Mutational analysis of a nanobody designed against a Bradyrhizobium DUF1508 protein

A tryptophan on a β-strand is the most distinctive residue of the site considered here, on a DUF1508 domain-containing protein from Bradyrhizobium. The site also includes a second strand with an accessible backbone and a helix in which acidic and hydrophobic side chains are interspersed. All structures and effects on binding are computed rather than measured, and may be mistaken.

The target sequence is: MTSSPNDHFVVTYQQGERPDRWSWEIRRRSKPLGIKMTGDGYQSDSAARFAGKQALADFLAELSKEEKLPRK

The starting nanobody is: QVQLQESGGGLVQAGESLRLSCAASGGTSSISIMGWFRQAPGKEREFVASIFISGGRRYAMDFVKGRFTISRDNSKNTLYLQMNSLKPEDTAVYYCAAPLRYSALPYERSFDYWGQGTQVTVSS

Modelled complex:
Amino acid sequence: MTSSPNDHFVVTYQQGERPDRWSWEIRRRSKPLGIKMTGDGYQSDSAARFAGKQALADFLAELSKEEKLPRK
Amino acid sequence: QVQLQESGGGLVQAGESLRLSCAASGGTSSISIMGWFRQAPGKEREFVASIFISGGRRYAMDFVKGRFTISRDNSKNTLYLQMNSLKPEDTAVYYCAAPLRYSALPYERSFDYWGQGTQVTVSS
Repeated sequence: MTSSPNDHFVVTYQQGERPDRWSWEIRRRSKPLGIKMTGDGYQSDSAARFAGKQALADFLAELSKEEKLPRK
Repeated sequence: QVQLQESGGGLVQAGESLRLSCAASGGTSSISIMGWFRQAPGKEREFVASIFISGGRRYAMDFVKGRFTISRDNSKNTLYLQMNSLKPEDTAVYYCAAPLRYSALPYERSFDYWGQGTQVTVSS
């Protein structure tokens, strides 16, 4: 079974009470990932979103390599 | 050649806190990510958390979220793991690790340099 490229996505949010501190997180639509993947310390929503999308692309590329190996 | 040395392990009671440190030396300018793994007796070594040297990116297993915080010193040669609300199931040898080449996955086989480990024992 091949993972859909749209199964994973990036959300962004502000850190606590600091309006100039933004974060991203990678999530999976089909089921929880079991691992928290985040980035912090961005000055804006758009900066966090850009960085999060790059991190997602990196993760999906590595995940594609892993799916070609024997399980475990 | 990168060399990693863990410290800060010990015996604590459940609910207490402990901070682990990992000092990196040698050819550290090529390190892109550092992480923590742990191995309990009779179990395989498992990923705990990692931090990328640039970009502010962190990975952490869900079972430690909210209790463990990974961080790095501004000098970038020392990695920390702050462990709060410790439980007996956290008892393990904790290893610091770094990959030879860049990797975006939290798998043991992606890490090439390993410290000697530091024992954490949590009694009830």

Residues are numbered sequentially along each chain, not by an antibody scheme. In the starting design, binder Gly56, Arg58, Ala60 and Asp62 form backbone hydrogen bonds with target Asp40, Thr38, Lys36 and Gly34, respectively, much as neighbouring strands do in a sheet. Binder Phe47, Tyr59, Met61 and Pro106 gather around target Ile35. Binder Arg57 lies against the tryptophan, Trp24, while CDR3 follows the target helix past Asp58, Phe59, Glu62 and Glu66. Each mutant is made from, and compared with, the best design so far, called the incumbent.

G55D, in CDR2, is expected to help. The glycine has no steady contact, and the aspartate only grazes target Tyr42, although binder Tyr102 now also packs against target Asp58. The local contacts do little to explain the gain, which may reflect a less flexible loop. The mutation is carried forward.

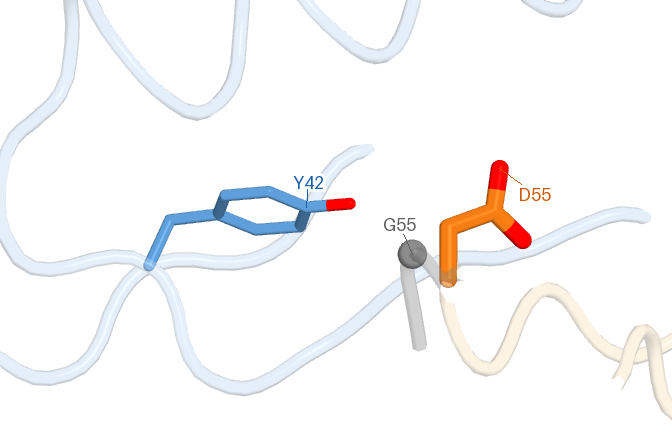
G55D beside target Tyr42, with the old residue in gray, the new one in orange and target residues in blue. Dashes in these pictures mark polar contacts in a single prediction; the discussion ignores those that don't recur across predictions.

R57Q + A104S, spanning CDR2 and CDR3, is far less likely to bind, by the model. In the incumbent, Arg57 rests on target Trp24 and Ala55 and forms a salt bridge with Asp58, while binder Ala104 sits against target Asp58 and Glu62. The mutant cannot be placed reliably. Loss of the positive charge is a plausible cause, but the added hydroxyl at position 104 may contribute.

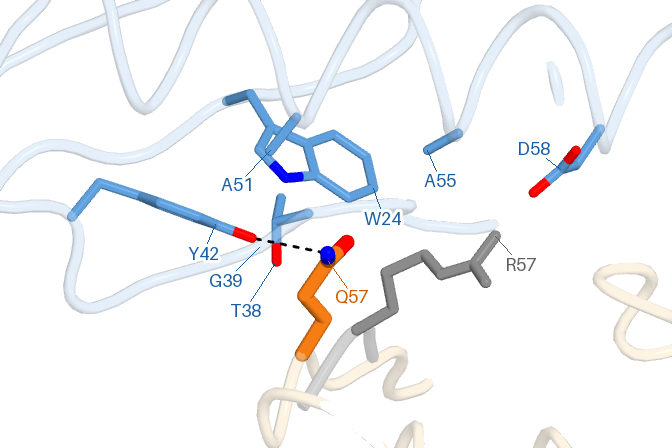
R57Q among target residues including Trp24, Ala55 and Asp58.

The CDR3 pair Y107R + S110Y is expected to help. Arg107 keeps the tyrosine's packing against target Glu66 and adds a salt bridge. Tyr110 both packs against that glutamate and hydrogen-bonds to it, where serine has no lasting contact. Either change suits an acidic side chain, and both pass into the new incumbent.

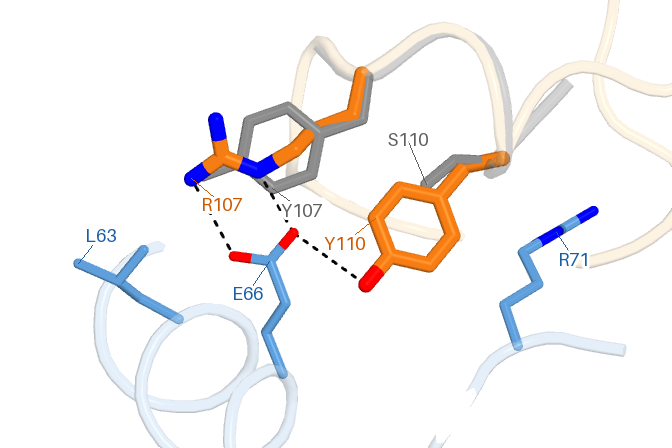
Y107R + S110Y with target Leu63, Glu66 and Arg71.

R57K + R58S + Y102Q, in CDR2 and CDR3, is expected to hurt greatly. It alters three partners of the target's aspartates: Arg57 and Tyr102, which engage target Asp58, and Arg58, which pairs with target Asp40. No dependable bound arrangement emerges. Keeping a positive charge at position 57 is evidently not enough in this combination.

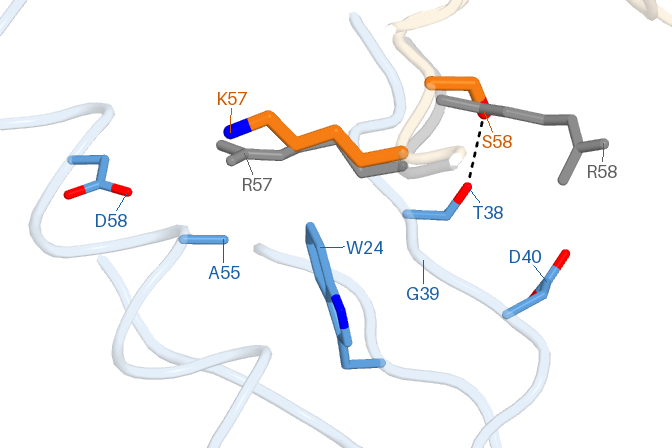
R57K + R58S with target residues including Trp24, Asp40 and Asp58.

R58K alone, in CDR2, is expected to make little difference. Lysine retains the backbone hydrogen bond to target Thr38 but gives up the salt bridge to Asp40. That bridge therefore seems dispensable, at least when the side chain remains long and basic. The incumbent keeps its arginine.

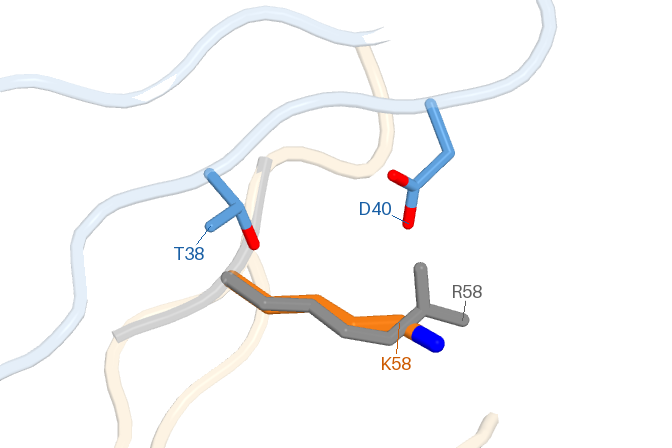
R58K beside target Thr38 and Asp40.

With S103G + P106Y in CDR3, the model makes binding far less likely. Binder Ser103 only brushes target Glu62, whereas Pro106 belongs to the cluster around target Ile35, and the mutant has no convincing position on the target. Adding glycine and removing proline could both loosen the loop, and tyrosine may be too large for the proline's place.

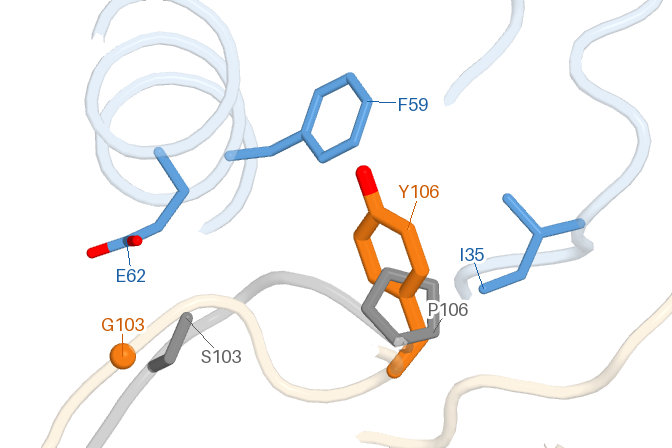
S103G + P106Y with target Ile35, Phe59 and Glu62.

R58I + Y110S, in CDR2 and CDR3, is expected to hurt. Isoleucine preserves the backbone bond to target Thr38 without the bridge to Asp40, and the restored serine scarcely reaches target Glu66. Binder Tyr102 and Ala104 also lose their contacts with target Asp58. Losing the ring and hydrogen bond of Tyr110 is a reasonable explanation, though isoleucine may carry its own cost.

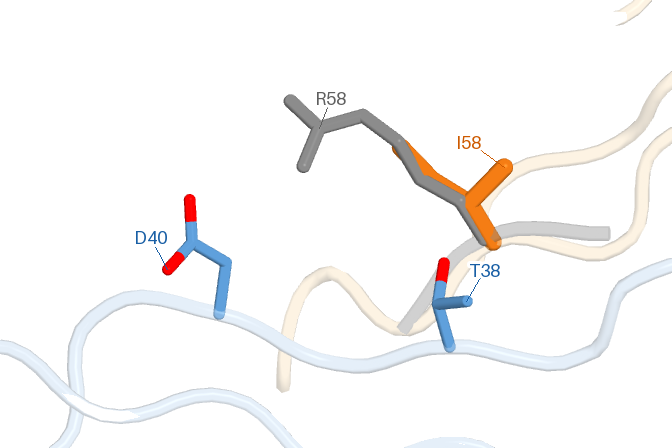
R58I beside target Thr38 and Asp40.

The CDR3 mutant R109W is less likely to bind, by the model. Arginine packs against target Glu66 and forms a salt bridge with it, while tryptophan makes only glancing contact. Because this mutation stands alone, it suggests that a flexible cation serves here better than a large aromatic surface, even with binder Arg107 already paired to the same glutamate.

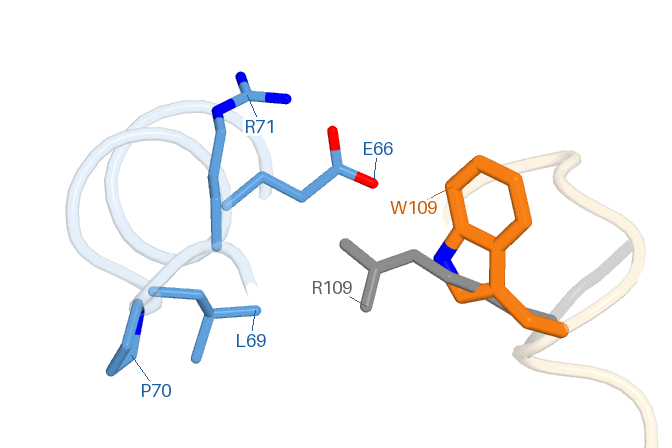
R109W with target Glu66, Leu69, Pro70 and Arg71.

M34L + R58K + L100I, one mutation in each CDR, is expected to help. Binder positions 34 and 100 have no steady target contact before or after, and Lys58 again keeps the backbone bond to target Thr38 while losing the bridge to Asp40. Elsewhere, binder Ser103 gains a hydrogen bond to target Glu62. Since R58K alone is about neutral, the two hydrophobic substitutions may adjust the packing that supports CDR3, but neither is isolated. All three are carried forward.

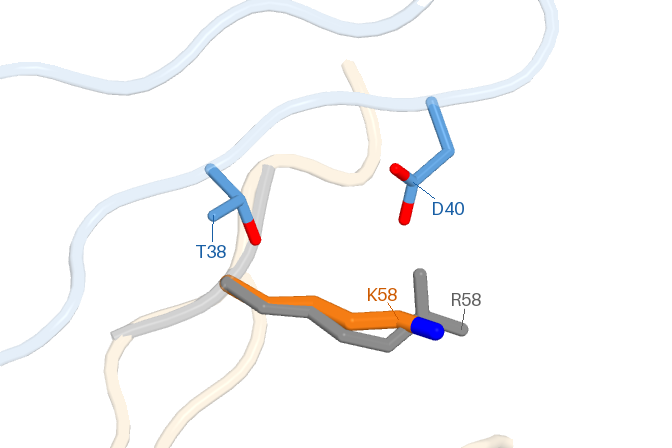
R58K in the triple mutant, with target Thr38 and Asp40.

Y102F + F111Y, both in CDR3, lowers the modelled likelihood of binding. Without its hydroxyl, residue 102 cannot hydrogen-bond to target Asp58 and hardly meets it, and the bond from binder Ser103 to target Glu62 disappears too. Position 111 has no steady contact in either form. The contacts point to the missing hydroxyl, although an indirect effect of Tyr111 remains possible.

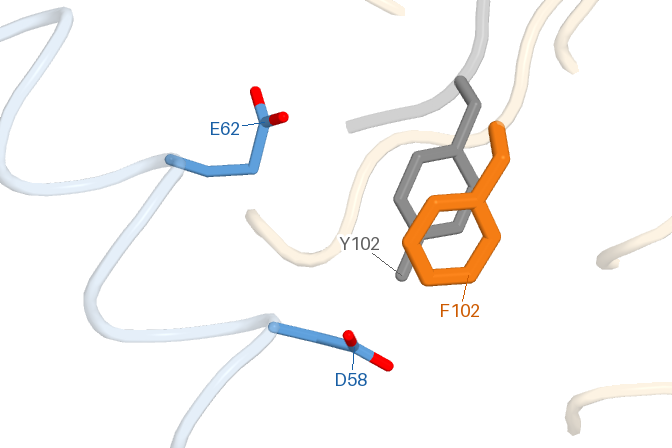
Y102F with target Asp58 and Glu62.

S32Y + Y102F + E108A, in CDR1 and CDR3, is also expected to hurt. Here Phe102 lies against target Glu62 in place of the tyrosine's contacts with Asp58, while binder positions 32 and 108 make no lasting contact before or after. A second setback involving Y102F strengthens the case for the hydroxyl without proving it.

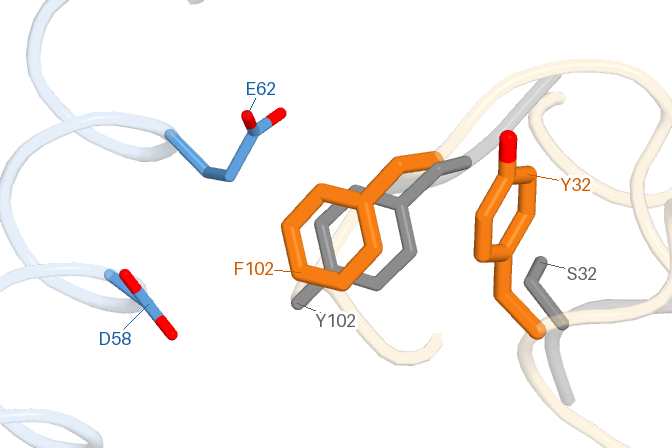
S32Y + Y102F with target Asp58 and Glu62.

A104V + L105I + Y110R, all in CDR3, is much less likely to bind, by the model. Valine retains the alanine's contacts with target Asp58 and Glu62. Leu105 spans target Phe59, Glu62, Leu63 and Glu66, but isoleucine reaches only Phe59 and Glu62. Binder Tyr102 loses its packing and Ser103 its hydrogen bond. Arg110 trades the tyrosine's contacts for a salt bridge with target Glu66, which apparently cannot offset a poorer fit along the helix.

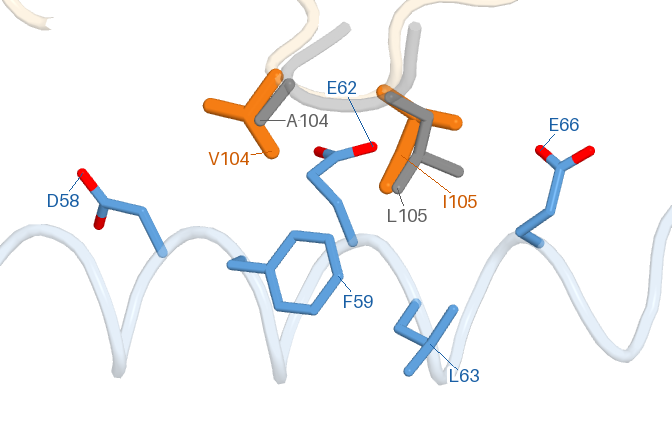
A104V + L105I with target Asp58, Phe59, Glu62, Leu63 and Glu66.

R57E + S103E + R107I, across CDR2 and CDR3, is expected to hurt severely. The original residues form polar links to target Asp58, Glu62 and Glu66, respectively, and the model finds no trustworthy complex for the mutant. Charge repulsion is the natural inference, since two cations are removed and two carboxylates are introduced opposite an acidic helix.

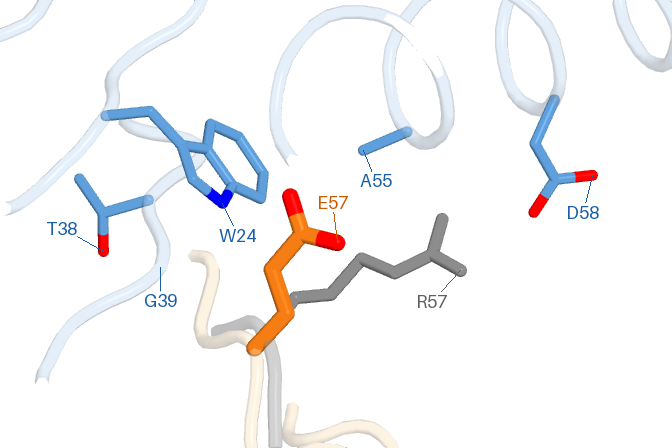
R57E laid onto the incumbent's pose, with target residues including Trp24, Ala55 and Asp58.

A104V by itself, in CDR3, is expected to hurt. Valine keeps the contacts with target Asp58 and Glu62 and adds Phe59, yet binder Tyr102 disengages from target Asp58 and binder Ser103 no longer bonds to target Glu62. The branched side chain probably holds the loop off the helix, so that a contact gained locally costs its neighbours more useful ones.

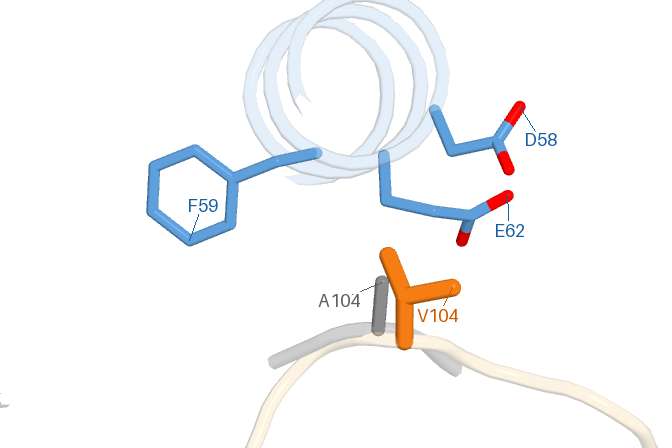
A104V with target Asp58, Phe59 and Glu62.

Y102N + P106M, in CDR3, leaves the nanobody far less likely to bind, by the model. Asparagine fails to maintain the tyrosine's contacts with target Asp58, methionine does not replace proline against target Ile35, and the hydrogen bond of binder Ser103 is lost. Asparagine may simply be too short, and methionine, though hydrophobic, lacks the ring that constrains the backbone.

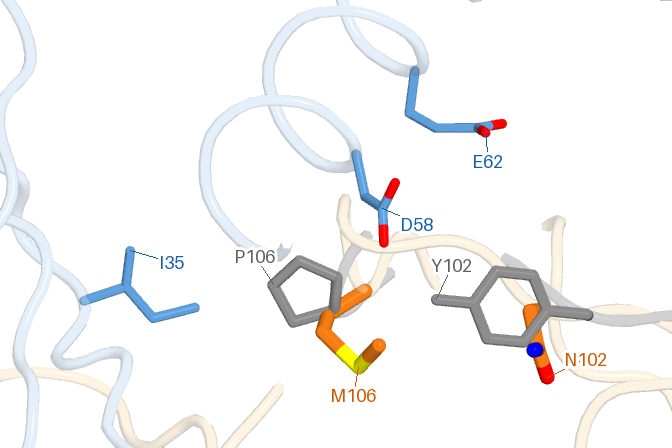
Y102N + P106M with target Ile35, Asp58 and Glu62.

R57S + Y102H + R109K, in CDR2 and CDR3, is expected to hurt badly. Serine still touches target Trp24 but loses Ala55 and the salt bridge to Asp58. His102 has no steady contact, and binder Ala104 also leaves that aspartate. Lys109 preserves the bridge to target Glu66, and binder Ser103 gains packing against target Glu62, so the damage appears to centre on target Asp58.

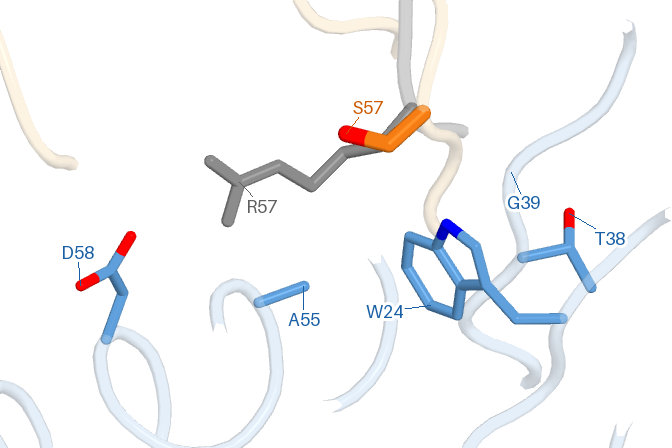
R57S with target residues including Trp24, Ala55 and Asp58.

For S103E + R109Y, in CDR3, modelled binding is far less likely. The incumbent uses Ser103 to hydrogen-bond with target Glu62 and Arg109 to pair with target Glu66, whereas the mutant's placement is too uncertain to assign contacts. Both mutations make the loop more negative, which presumably suits these glutamates poorly.

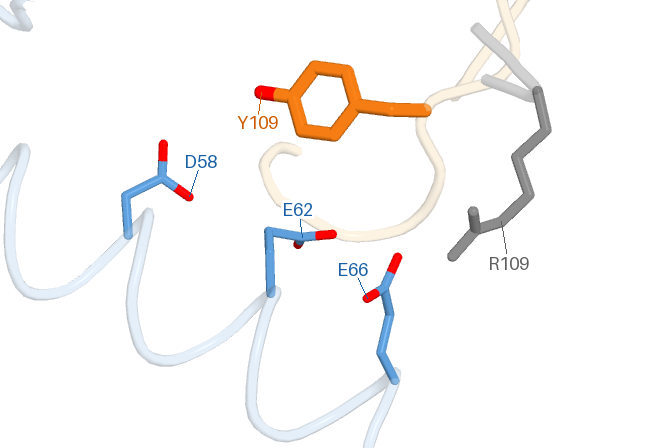
R109Y laid onto the incumbent's pose, with target Asp58, Glu62 and Glu66.

S103A + L105I, in the same loop, is expected to hurt greatly. Alanine cannot make the serine's hydrogen bond to target Glu62, and isoleucine keeps target Glu62, Leu63 and Glu66 but loses Phe59. Binder Tyr102 and Ala104 also stop packing against target Asp58. Both mutants containing Ile105 cover less of the helix, suggesting that the position of the side-chain branch matters, though neither isolates it.

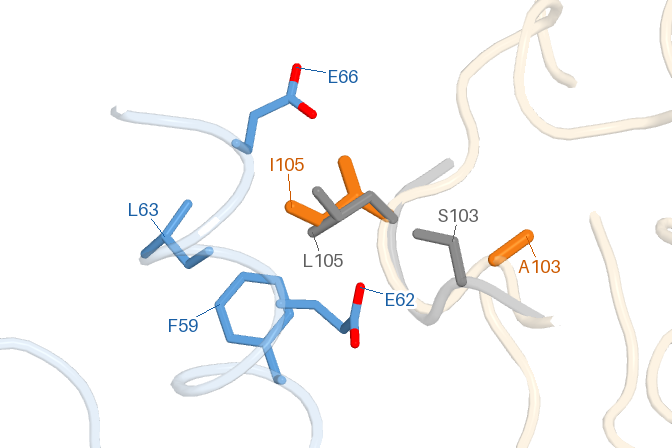
S103A + L105I with target Phe59, Glu62, Leu63 and Glu66.

S54R + K58I, in CDR2, is less likely to bind, by the model. Position 54 has no steady target contact in either form, and isoleucine keeps the lysine's backbone bond to target Thr38. The contacts do not explain this loss.

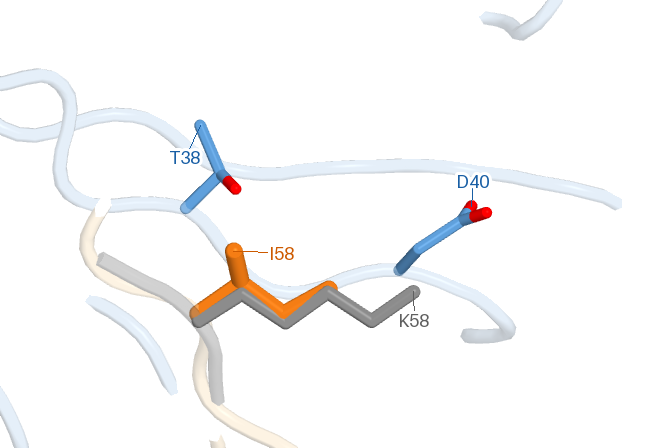
K58I beside target Thr38 and Asp40.

The best design overall carries M34L + G55D + R58K + L100I + Y107R + S110Y. By the model it is far more likely to bind than the starting nanobody, although its interface is predicted with only moderate confidence.

Its sequence is: QVQLQESGGGLVQAGESLRLSCAASGGTSSISILGWFRQAPGKEREFVASIFISDGRKYAMDFVKGRFTISRDNSKNTLYLQMNSLKPEDTAVYYCAAPIRYSALPRERYFDYWGQGTQVTVSS

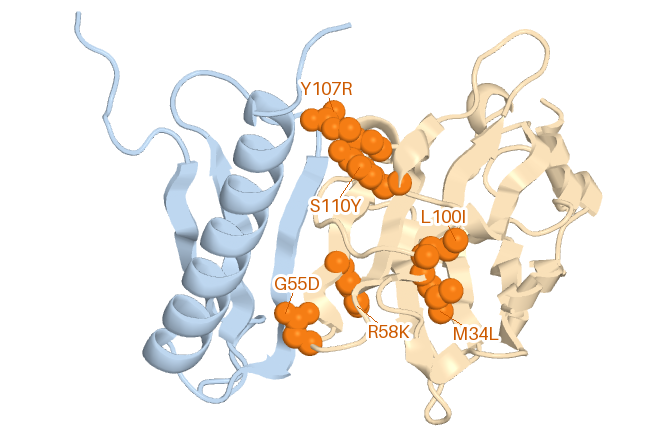
The final complex, with the target in pale blue, the binder in pale orange and the side chains that differ from the start as orange spheres.

The predictions favor a binder that pairs its backbone with the target strand at Lys36 and Thr38 and surrounds target Ile35 with hydrophobic groups, here Phe47, Tyr59, Met61 and Pro106. At binder position 57 they favor arginine, which can lie against target Trp24 and still reach Asp58. Every mutant replacing it fares far worse, though always with other mutations present. Binder position 58 accepts arginine or lysine, while both combinations containing isoleucine there are disfavored.

Along the helix, the predictions favor hydrogen-bond donors and cations: Tyr102 for target Asp58, Ser103 for target Glu62, and Arg107, Arg109 and Tyr110 for target Glu66. Between these, the binder appears to need a small residue at 104, leucine at 105 and proline at 106. The changes to avoid, by the model, are acidic residues facing the helix, aromatic replacements for Arg109, β-branched side chains at 104 or 105, and substitutions that remove the reach or hydroxyl of Tyr102. Of these cautions, only those against A104V and R109W rest on single mutations, and the others are inferred from combinations.